Designing a minibinder against a bacterial DUF2442 domain-containing protein

Target sequence: MSIILTTNEILSEPIASDVWVKNRTVFIQLTDGRILGFPPNRFTRLKSATDEQLSKVEIRLNGYALRWEELDEDLTVKGILLGNFQLKQDS

Starting binder sequence: SLSPKEKAAIAQNLRERTEELKTYSSKKFQIAAGEILIEAFEKLEQSPDLQEAISTLKKFVQKVKNQ

In silico complex, binder last:
């Protein structure tokens, strides 16, 4: 059971409530109502992924992170919002 | 104001996220995600249970930073 802390009065920042991929763009539904899209091209492991691999994104850490298990790639939602593109330096 | 049941659920959620975070291999990700979680949960209505869960996560992040 996943608990997402969603209220318009309590959350300090938006987190992911849904994620999907269309035309190689990764889309995140945020708890504040916005939808954020980002292309995979600045993330080395996502850029080289097949469309099928890219589509296998999962929400982790109760909405604070995205993970592609097959690619061993992890992104924080806050990092995506801020444009931070290198969370795993030695990979 | 949060009920006691809601306060317990929030603290338990953070404990579960802390254990989940320990399963990651990237130290940089563990530190970044851990700090994001700490900041987010410190802004919620505090309880002793939540404060203990935050302290546990802070200790884990510091341990990773020291590796």
């Amino acid at each position: 059971m996943s608990i997402i802390l969603t209220t318009n009065e309590i959350l300090s920042e938006p987190i992911a409530s849904d994620v999907w991929v269309k035309n190689r763009t990764v889309f995140i539904q945020l708890t504040d109502g916005r939808i954020l899209g980002f292309p995979p091209n600045r993330f080395t492991r996502l850029k080289s992924a097949t469309d099928e691999q890219l589509s296998k994104v999962e929400i982790r850490l109760n909405g604070y992170a995205l993970r592609w298990e097959e690619l061993d790639e992890d992104l924080t939602v806050k990092g995506i919002l801020l444009g931070n593109f290198q969370l795993k330096q030695d990979s | 104001s949060l009920s006691p049941k809601e306060k317990a659920a929030i603290a338990q959620n953070l404990r579960e996220r802390t254990e989940e975070l320990k399963t990651y291999s990237s130290k940089k990700f563990q530190i970044a995600a851990g700090e994001i979680l700490i900041e987010a949960f410190e802004k919620l209505e505090q309880s002793p249970d939540l404060q203990e869960a935050i302290s546990t996560l802070k200790k884990f992040v510091q341990k990773v930073k020291n590796q």

All structures and changes in binding described here came from computation, not from measurement.

Step 1. The starting design served as the first baseline. The swap R17H replaced an arginine in the binder's first helix that lay against target Leu61 and Asn62. The variant came out behind in the prediction and was dropped. Histidine touched the same two residues, so its rigid, polar ring may simply have fitted less well than arginine's aliphatic stem.

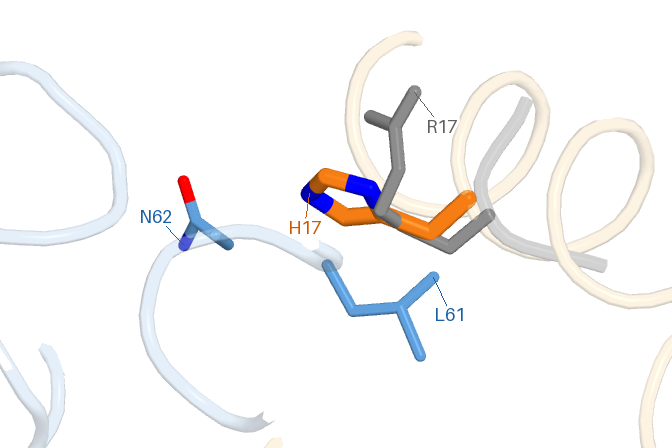
R17H beside target Leu61 and Asn62, with the old side chain gray, the new one orange and target residues blue. Dashes in these pictures mark polar contacts in a single prediction; a bond that most other predictions lack is treated as absent in the text.

Step 2. I36S/L37G altered the binder's second helix, where Ile36 touched target Tyr64, Thr76 and Lys78, and Leu37 also met Tyr64. The pair was predicted to be severely damaging, and no reliable binding pose emerged. Lost hydrophobic surface and glycine's tendency to loosen helices were both plausible causes.

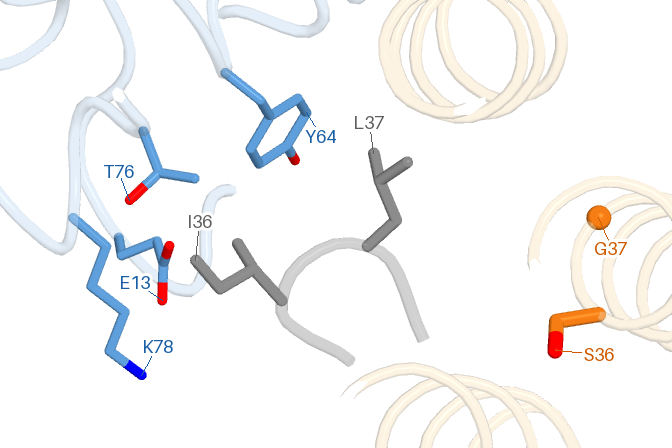
I36S/L37G, overlaid on the baseline pose, with target Glu13, Tyr64, Thr76 and Lys78.

Step 3. N13H replaced a first-helix asparagine that only grazed target Ile3 and Asn62. It was inferior by the score. Histidine reached target Thr7 and hydrogen-bonded to Asn62, apparent gains that did not explain the result.

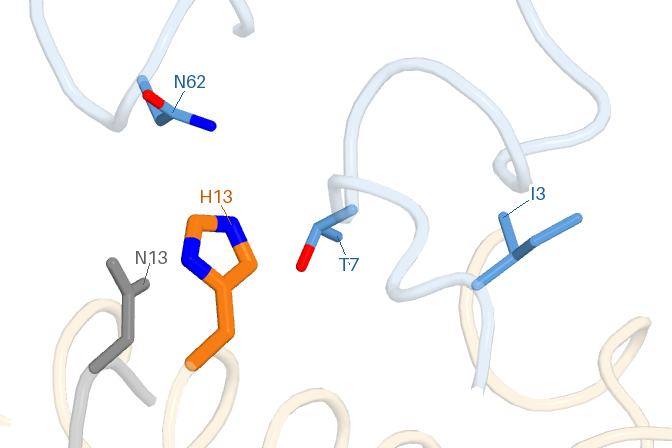
N13H with target Ile3, Thr7 and Asn62.

Step 4. K28L/L37F changed two second-helix residues: Lys28, hydrogen-bonded to target Gln89, and Leu37, resting on target Tyr64. Together the swaps were predicted to destabilize the complex greatly. The binder could not be placed with confidence. Leucine could not supply the side-chain hydrogen bond, and phenylalanine may have crowded Tyr64, but the two effects were not separated.

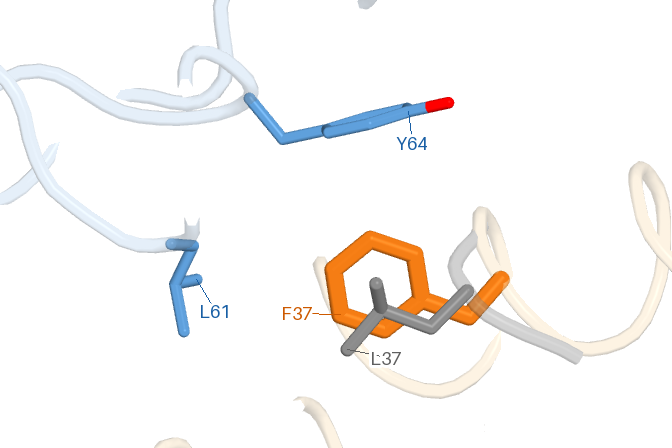
L37F with target Leu61 and Tyr64.

Step 5. S26N changed a serine in the loop between the binder's helices that had no consistent target contact. It came out ahead in the prediction and joined the baseline. Asparagine made no consistent contact either, so the interface offered no explanation, although an effect on loop shape was possible.

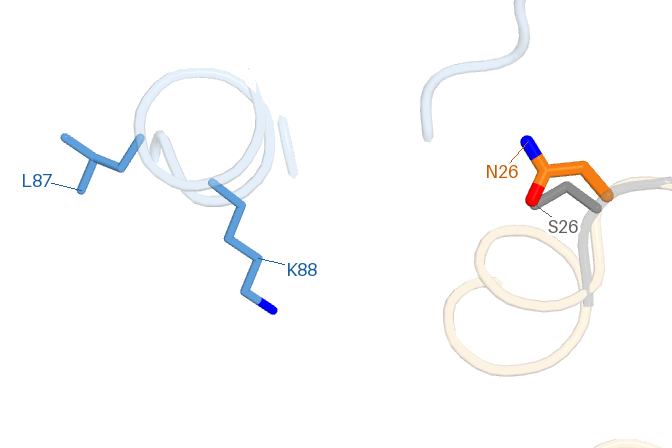
S26N with target Leu87 and Lys88.

Step 6. K5A/L37M replaced the binder's first-helix Lys5, which touched target Ile3, and Leu37, which touched target Tyr64. The pair was predicted to be tolerated, and without a gain it was not kept. Alanine only brushed target Ile4, while methionine preserved the Tyr64 contact, suggesting that the lysine was dispensable and that a flexible hydrophobic chain could stand in for leucine.

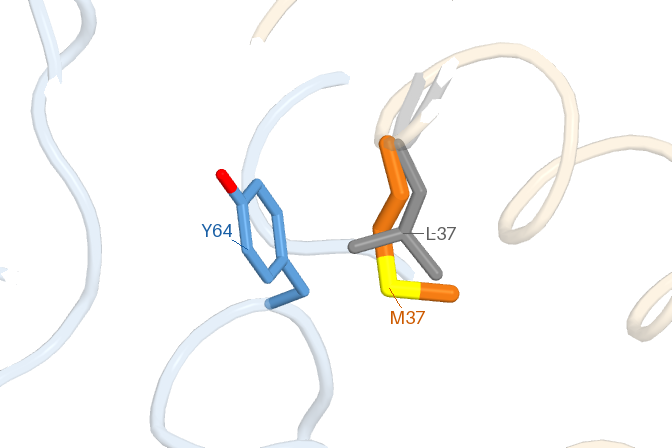
L37M with target Tyr64.

Step 7. N13M replaced binder Asn13, which in this baseline lay against target Thr7. It was predicted to diminish binding sharply. Methionine ran along target Leu5, Thr6 and Thr7, while binder Leu2 lost its contact with target Ile10. The longer side chain may have disturbed how the target's N-terminal segment sat on the binder.

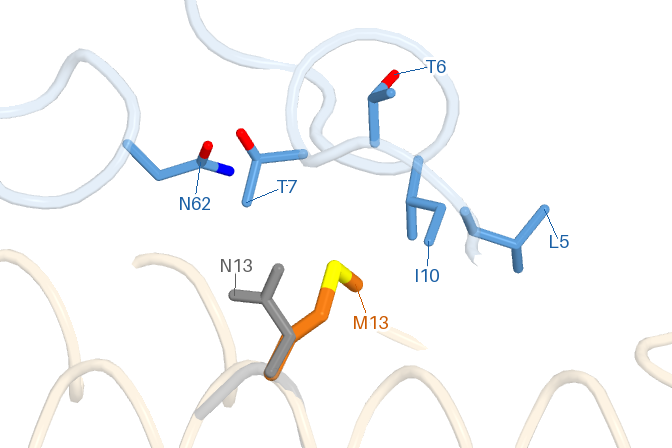
N13M with target Leu5, Thr6, Thr7, Ile10 and Asn62.

Step 8. K5Y put an aromatic ring in place of the binder lysine that touched target Ile3. The variant came out about level in the prediction, and the baseline stood. Tyrosine found no lasting partner on the target, again suggesting that the Ile3 contact contributed little.

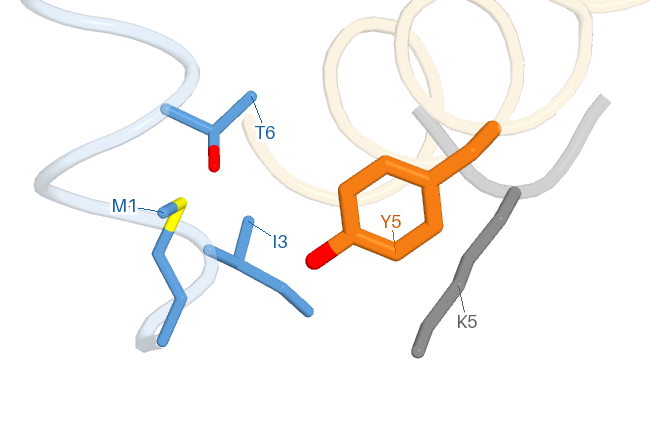
K5Y with target Met1, Ile3 and Thr6.

Step 9. N13I/A40V changed binder Asn13, next to target Thr7, and second-helix Ala40, against target Tyr64. The result was far inferior by the score. Isoleucine touched target Ile3 instead, and valine stayed on Tyr64. Either beta-branched residue may have suited its helix or the available space poorly, and neither was tested alone.

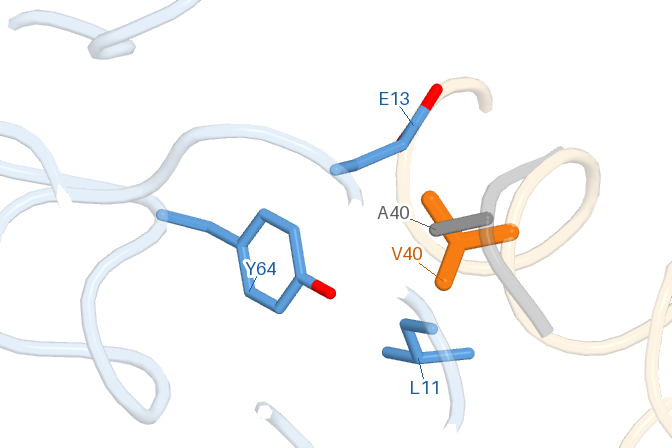
A40V with target Leu11, Glu13 and Tyr64.

Step 10. E19V/Y24F replaced the binder's first-helix Glu19, which had no regular target contact, and loop residue Tyr24, which touched target Asp74. The pair was predicted to boost binding, and both swaps were carried forward. Val19 remained out of contact, whereas Phe24 met target Arg60 and Leu61 as well as Asp74. Losing the hydroxyl may have let the ring settle on a more hydrophobic surface, though the valine could also have contributed.

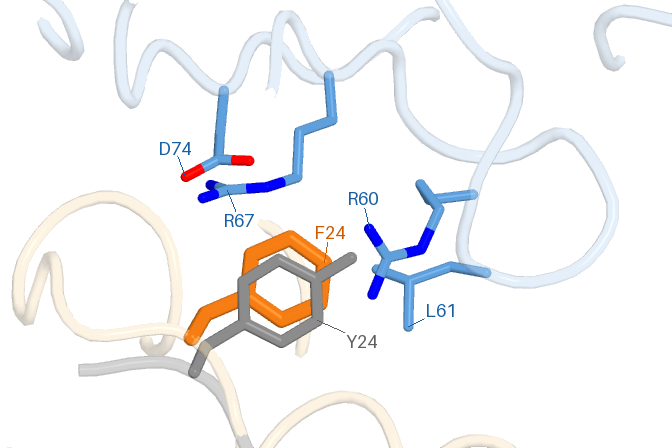
Y24F with target Arg60, Leu61, Arg67 and Asp74.

Step 11. N13M was tried on the updated baseline, where binder Asn13 still touched target Thr7. It came out behind in the prediction. Methionine only skimmed target Thr6 and Thr7, and binder Leu2 and Ala32 lost their respective contacts with target Ile10 and Leu87. Extra bulk here again seemed to unsettle packing elsewhere.

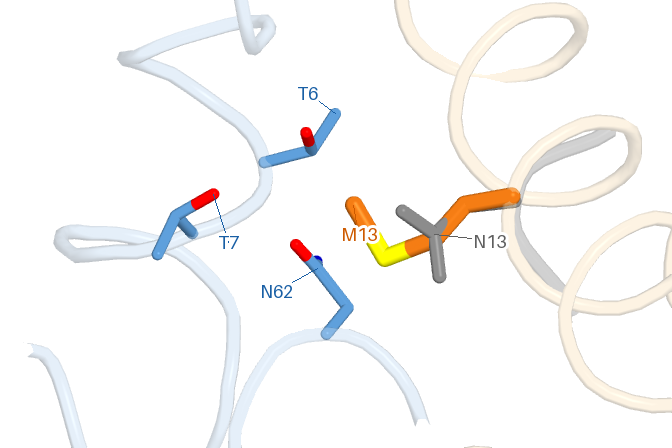
N13M with target Thr6, Thr7 and Asn62.

Step 12. R17I replaced the binder arginine lying against target Leu61 and Asn62. It was predicted to stabilize the complex and entered the baseline. Isoleucine kept both contacts and added target Tyr64. Binder Asn13 gained a hydrogen bond to target Asn62, and binder Glu20 and Phe41 reached target Arg60 and Tyr64 respectively, although binder Leu44 left target Ile10. A compact aliphatic group probably suited this largely hydrophobic patch better than arginine or histidine did.

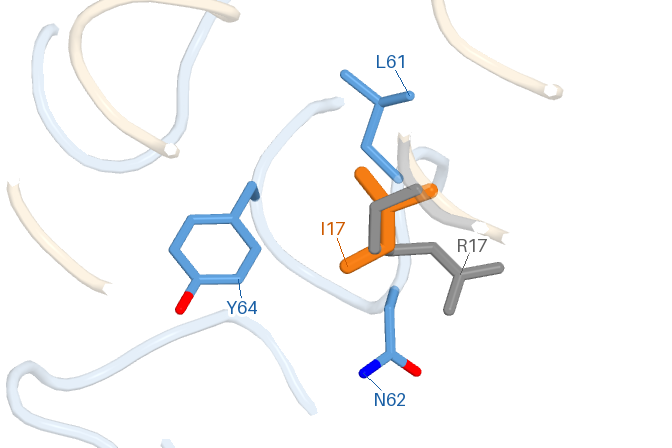
R17I with target Leu61, Asn62 and Tyr64.

Step 13. A9Y enlarged a first-helix alanine that touched target Ile4. The variant was roughly equal by the score and was not adopted. Tyrosine made only glancing contact with target Leu5, Thr6 and Thr7, so it probably buried little useful surface.

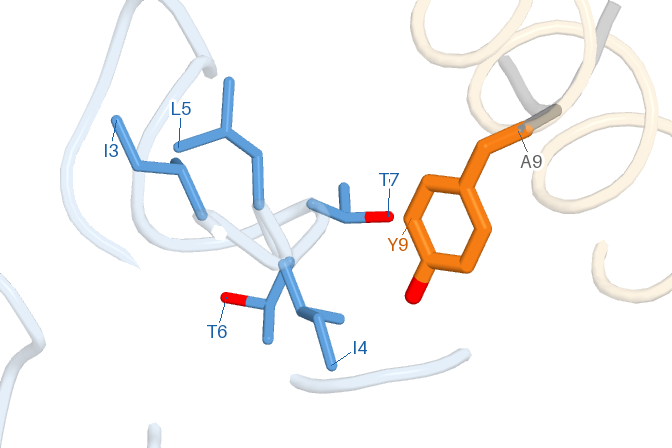
A9Y with target Ile3, Ile4, Leu5, Thr6 and Thr7.

Step 14. F29A removed a second-helix ring that sat among target Leu61, Ala65, Asp74, Leu75 and Thr76. The swap was predicted to be damaging. Alanine retained only Asp74, and binder Phe24 lost target Arg60. The methyl group presumably left unfilled the space that the ring had occupied against the target's strands.

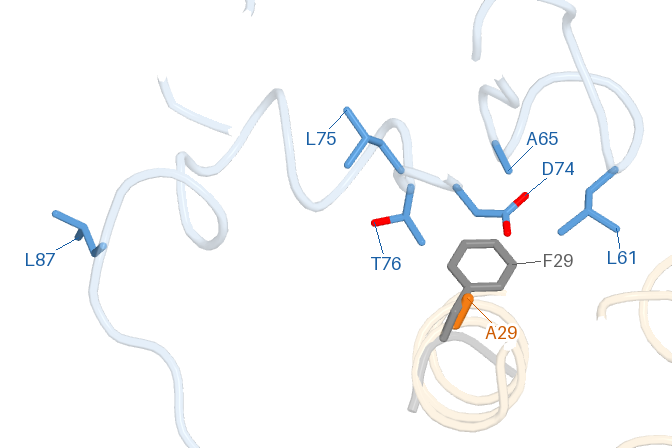
F29A with target Leu61, Ala65, Asp74, Leu75, Thr76 and Leu87.

Step 15. L37M, this time alone, replaced the binder leucine resting on target Tyr64. It was predicted to be tolerated, and leucine stayed in the baseline. Methionine reached target Leu61 as well as Tyr64, but the two aliphatic side chains apparently did much the same job.

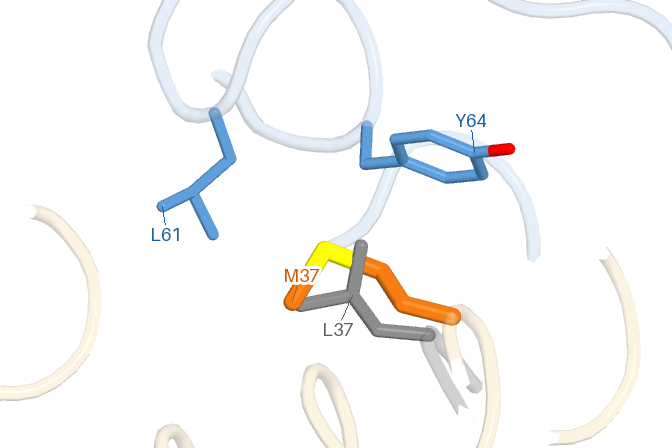
L37M with target Leu61 and Tyr64.

Step 16. F29D/F41M replaced two second-helix rings: Phe29, in the target patch around Leu61, Ala65 and Asp74, and Phe41, on target Tyr64. The variant came out far behind in the prediction, with no dependable pose. Placing a negative charge on a partly hydrophobic surface beside target Asp74 was a likely penalty, though the methionine's share remained unknown.

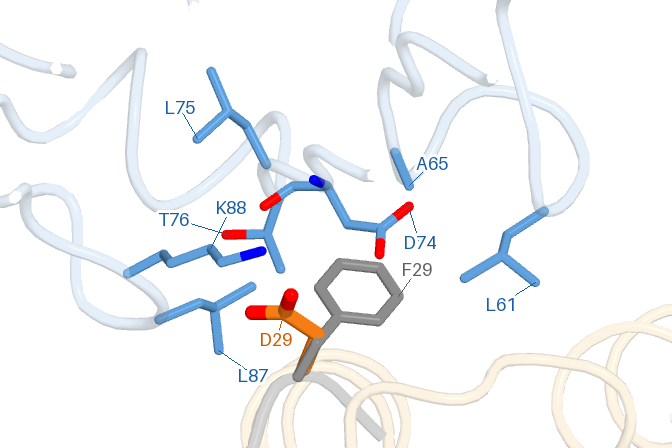
F29D, overlaid on the baseline pose, with target Leu61, Ala65, Asp74, Leu75, Thr76, Leu87 and Lys88.

Step 17. E20F/K28R changed the binder's first-helix Glu20, which touched target Arg60 and Leu61 and hydrogen-bonded to the Leu61 backbone, and binder Lys28, by then without a consistent target contact. The pair was predicted to diminish binding greatly, and the binder's placement became uncertain. Since lysine to arginine was conservative, the lost hydrogen bond seemed the likelier cause, but it was not isolated.

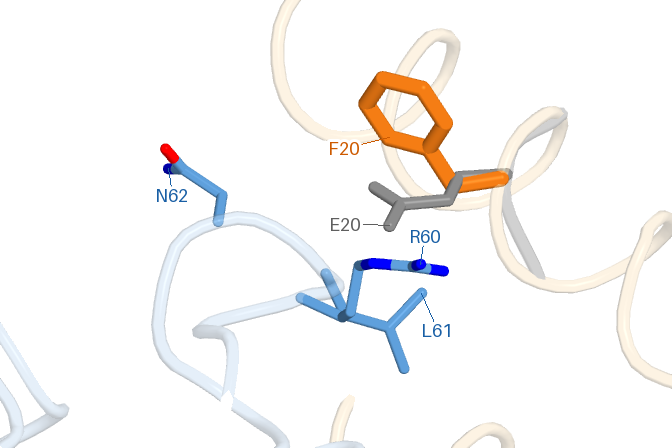
E20F, overlaid on the baseline pose, with target Arg60, Leu61 and Asn62.

Step 18. L44R replaced a loop leucine, just past the binder's second helix, that touched target Leu11 and Ser12. Predicted binding was essentially unchanged, so the baseline stood. Arginine only grazed target Glu9 and Leu11, implying that close packing at this edge mattered little.

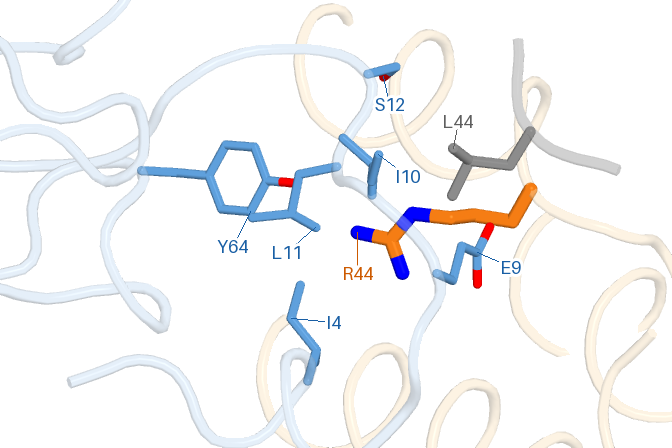
L44R with target Ile4, Glu9, Ile10, Leu11, Ser12 and Tyr64.

Step 19. E20L/L21V changed two first-helix neighbors that both touched target Leu61, with Glu20 also bonding to its backbone and meeting target Arg60. The swaps were predicted to destabilize the complex severely, leaving no trustworthy pose. As in step 17, the backbone hydrogen bond could no longer form, and the shorter valine may also have weakened packing on Leu61.

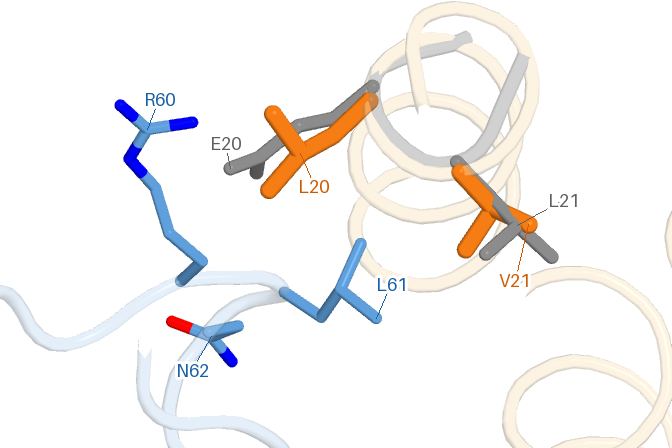
E20L/L21V, overlaid on the baseline pose, with target Arg60, Leu61 and Asn62.

The best design was the baseline reached in step 12, carrying R17I/E19V/Y24F/S26N. It came out far ahead of the start in the prediction, with a confidently modelled interface.

Final binder sequence: SLSPKEKAAIAQNLREITVELKTFSNKKFQIAAGEILIEAFEKLEQSPDLQEAISTLKKFVQKVKNQ

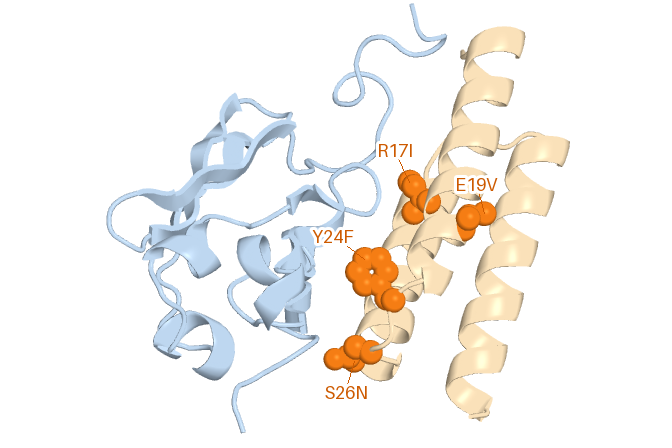
The whole final complex, with the target pale blue, the binder pale orange and side chains that differ from the start as orange spheres.

The predictions favored a binder that covered target Leu61, Tyr64 and the adjoining strands with hydrophobic side chains. On the binder, that meant isoleucine at 17, a large ring at 29 and leucine or methionine at 37. Binder Leu21, Phe24, Ile36, Ala40 and Phe41 extended this surface, although each was tested only in a paired swap. Around it, the favored design had polar links from binder Glu20 to the target Leu61 backbone and from binder Asn13 to target Asn62, plus an untested salt bridge from binder Glu39 to target Lys78.

The predictions disfavored bulkier replacements for binder Asn13, histidine at 17 and loss of the ring at 29. They also went strongly against paired swaps that removed Glu20, stripped back positions 36 and 37, or combined leucine at 28 with phenylalanine at 37. Binder positions 5, 9 and 44 accepted the swaps tried without predicted benefit.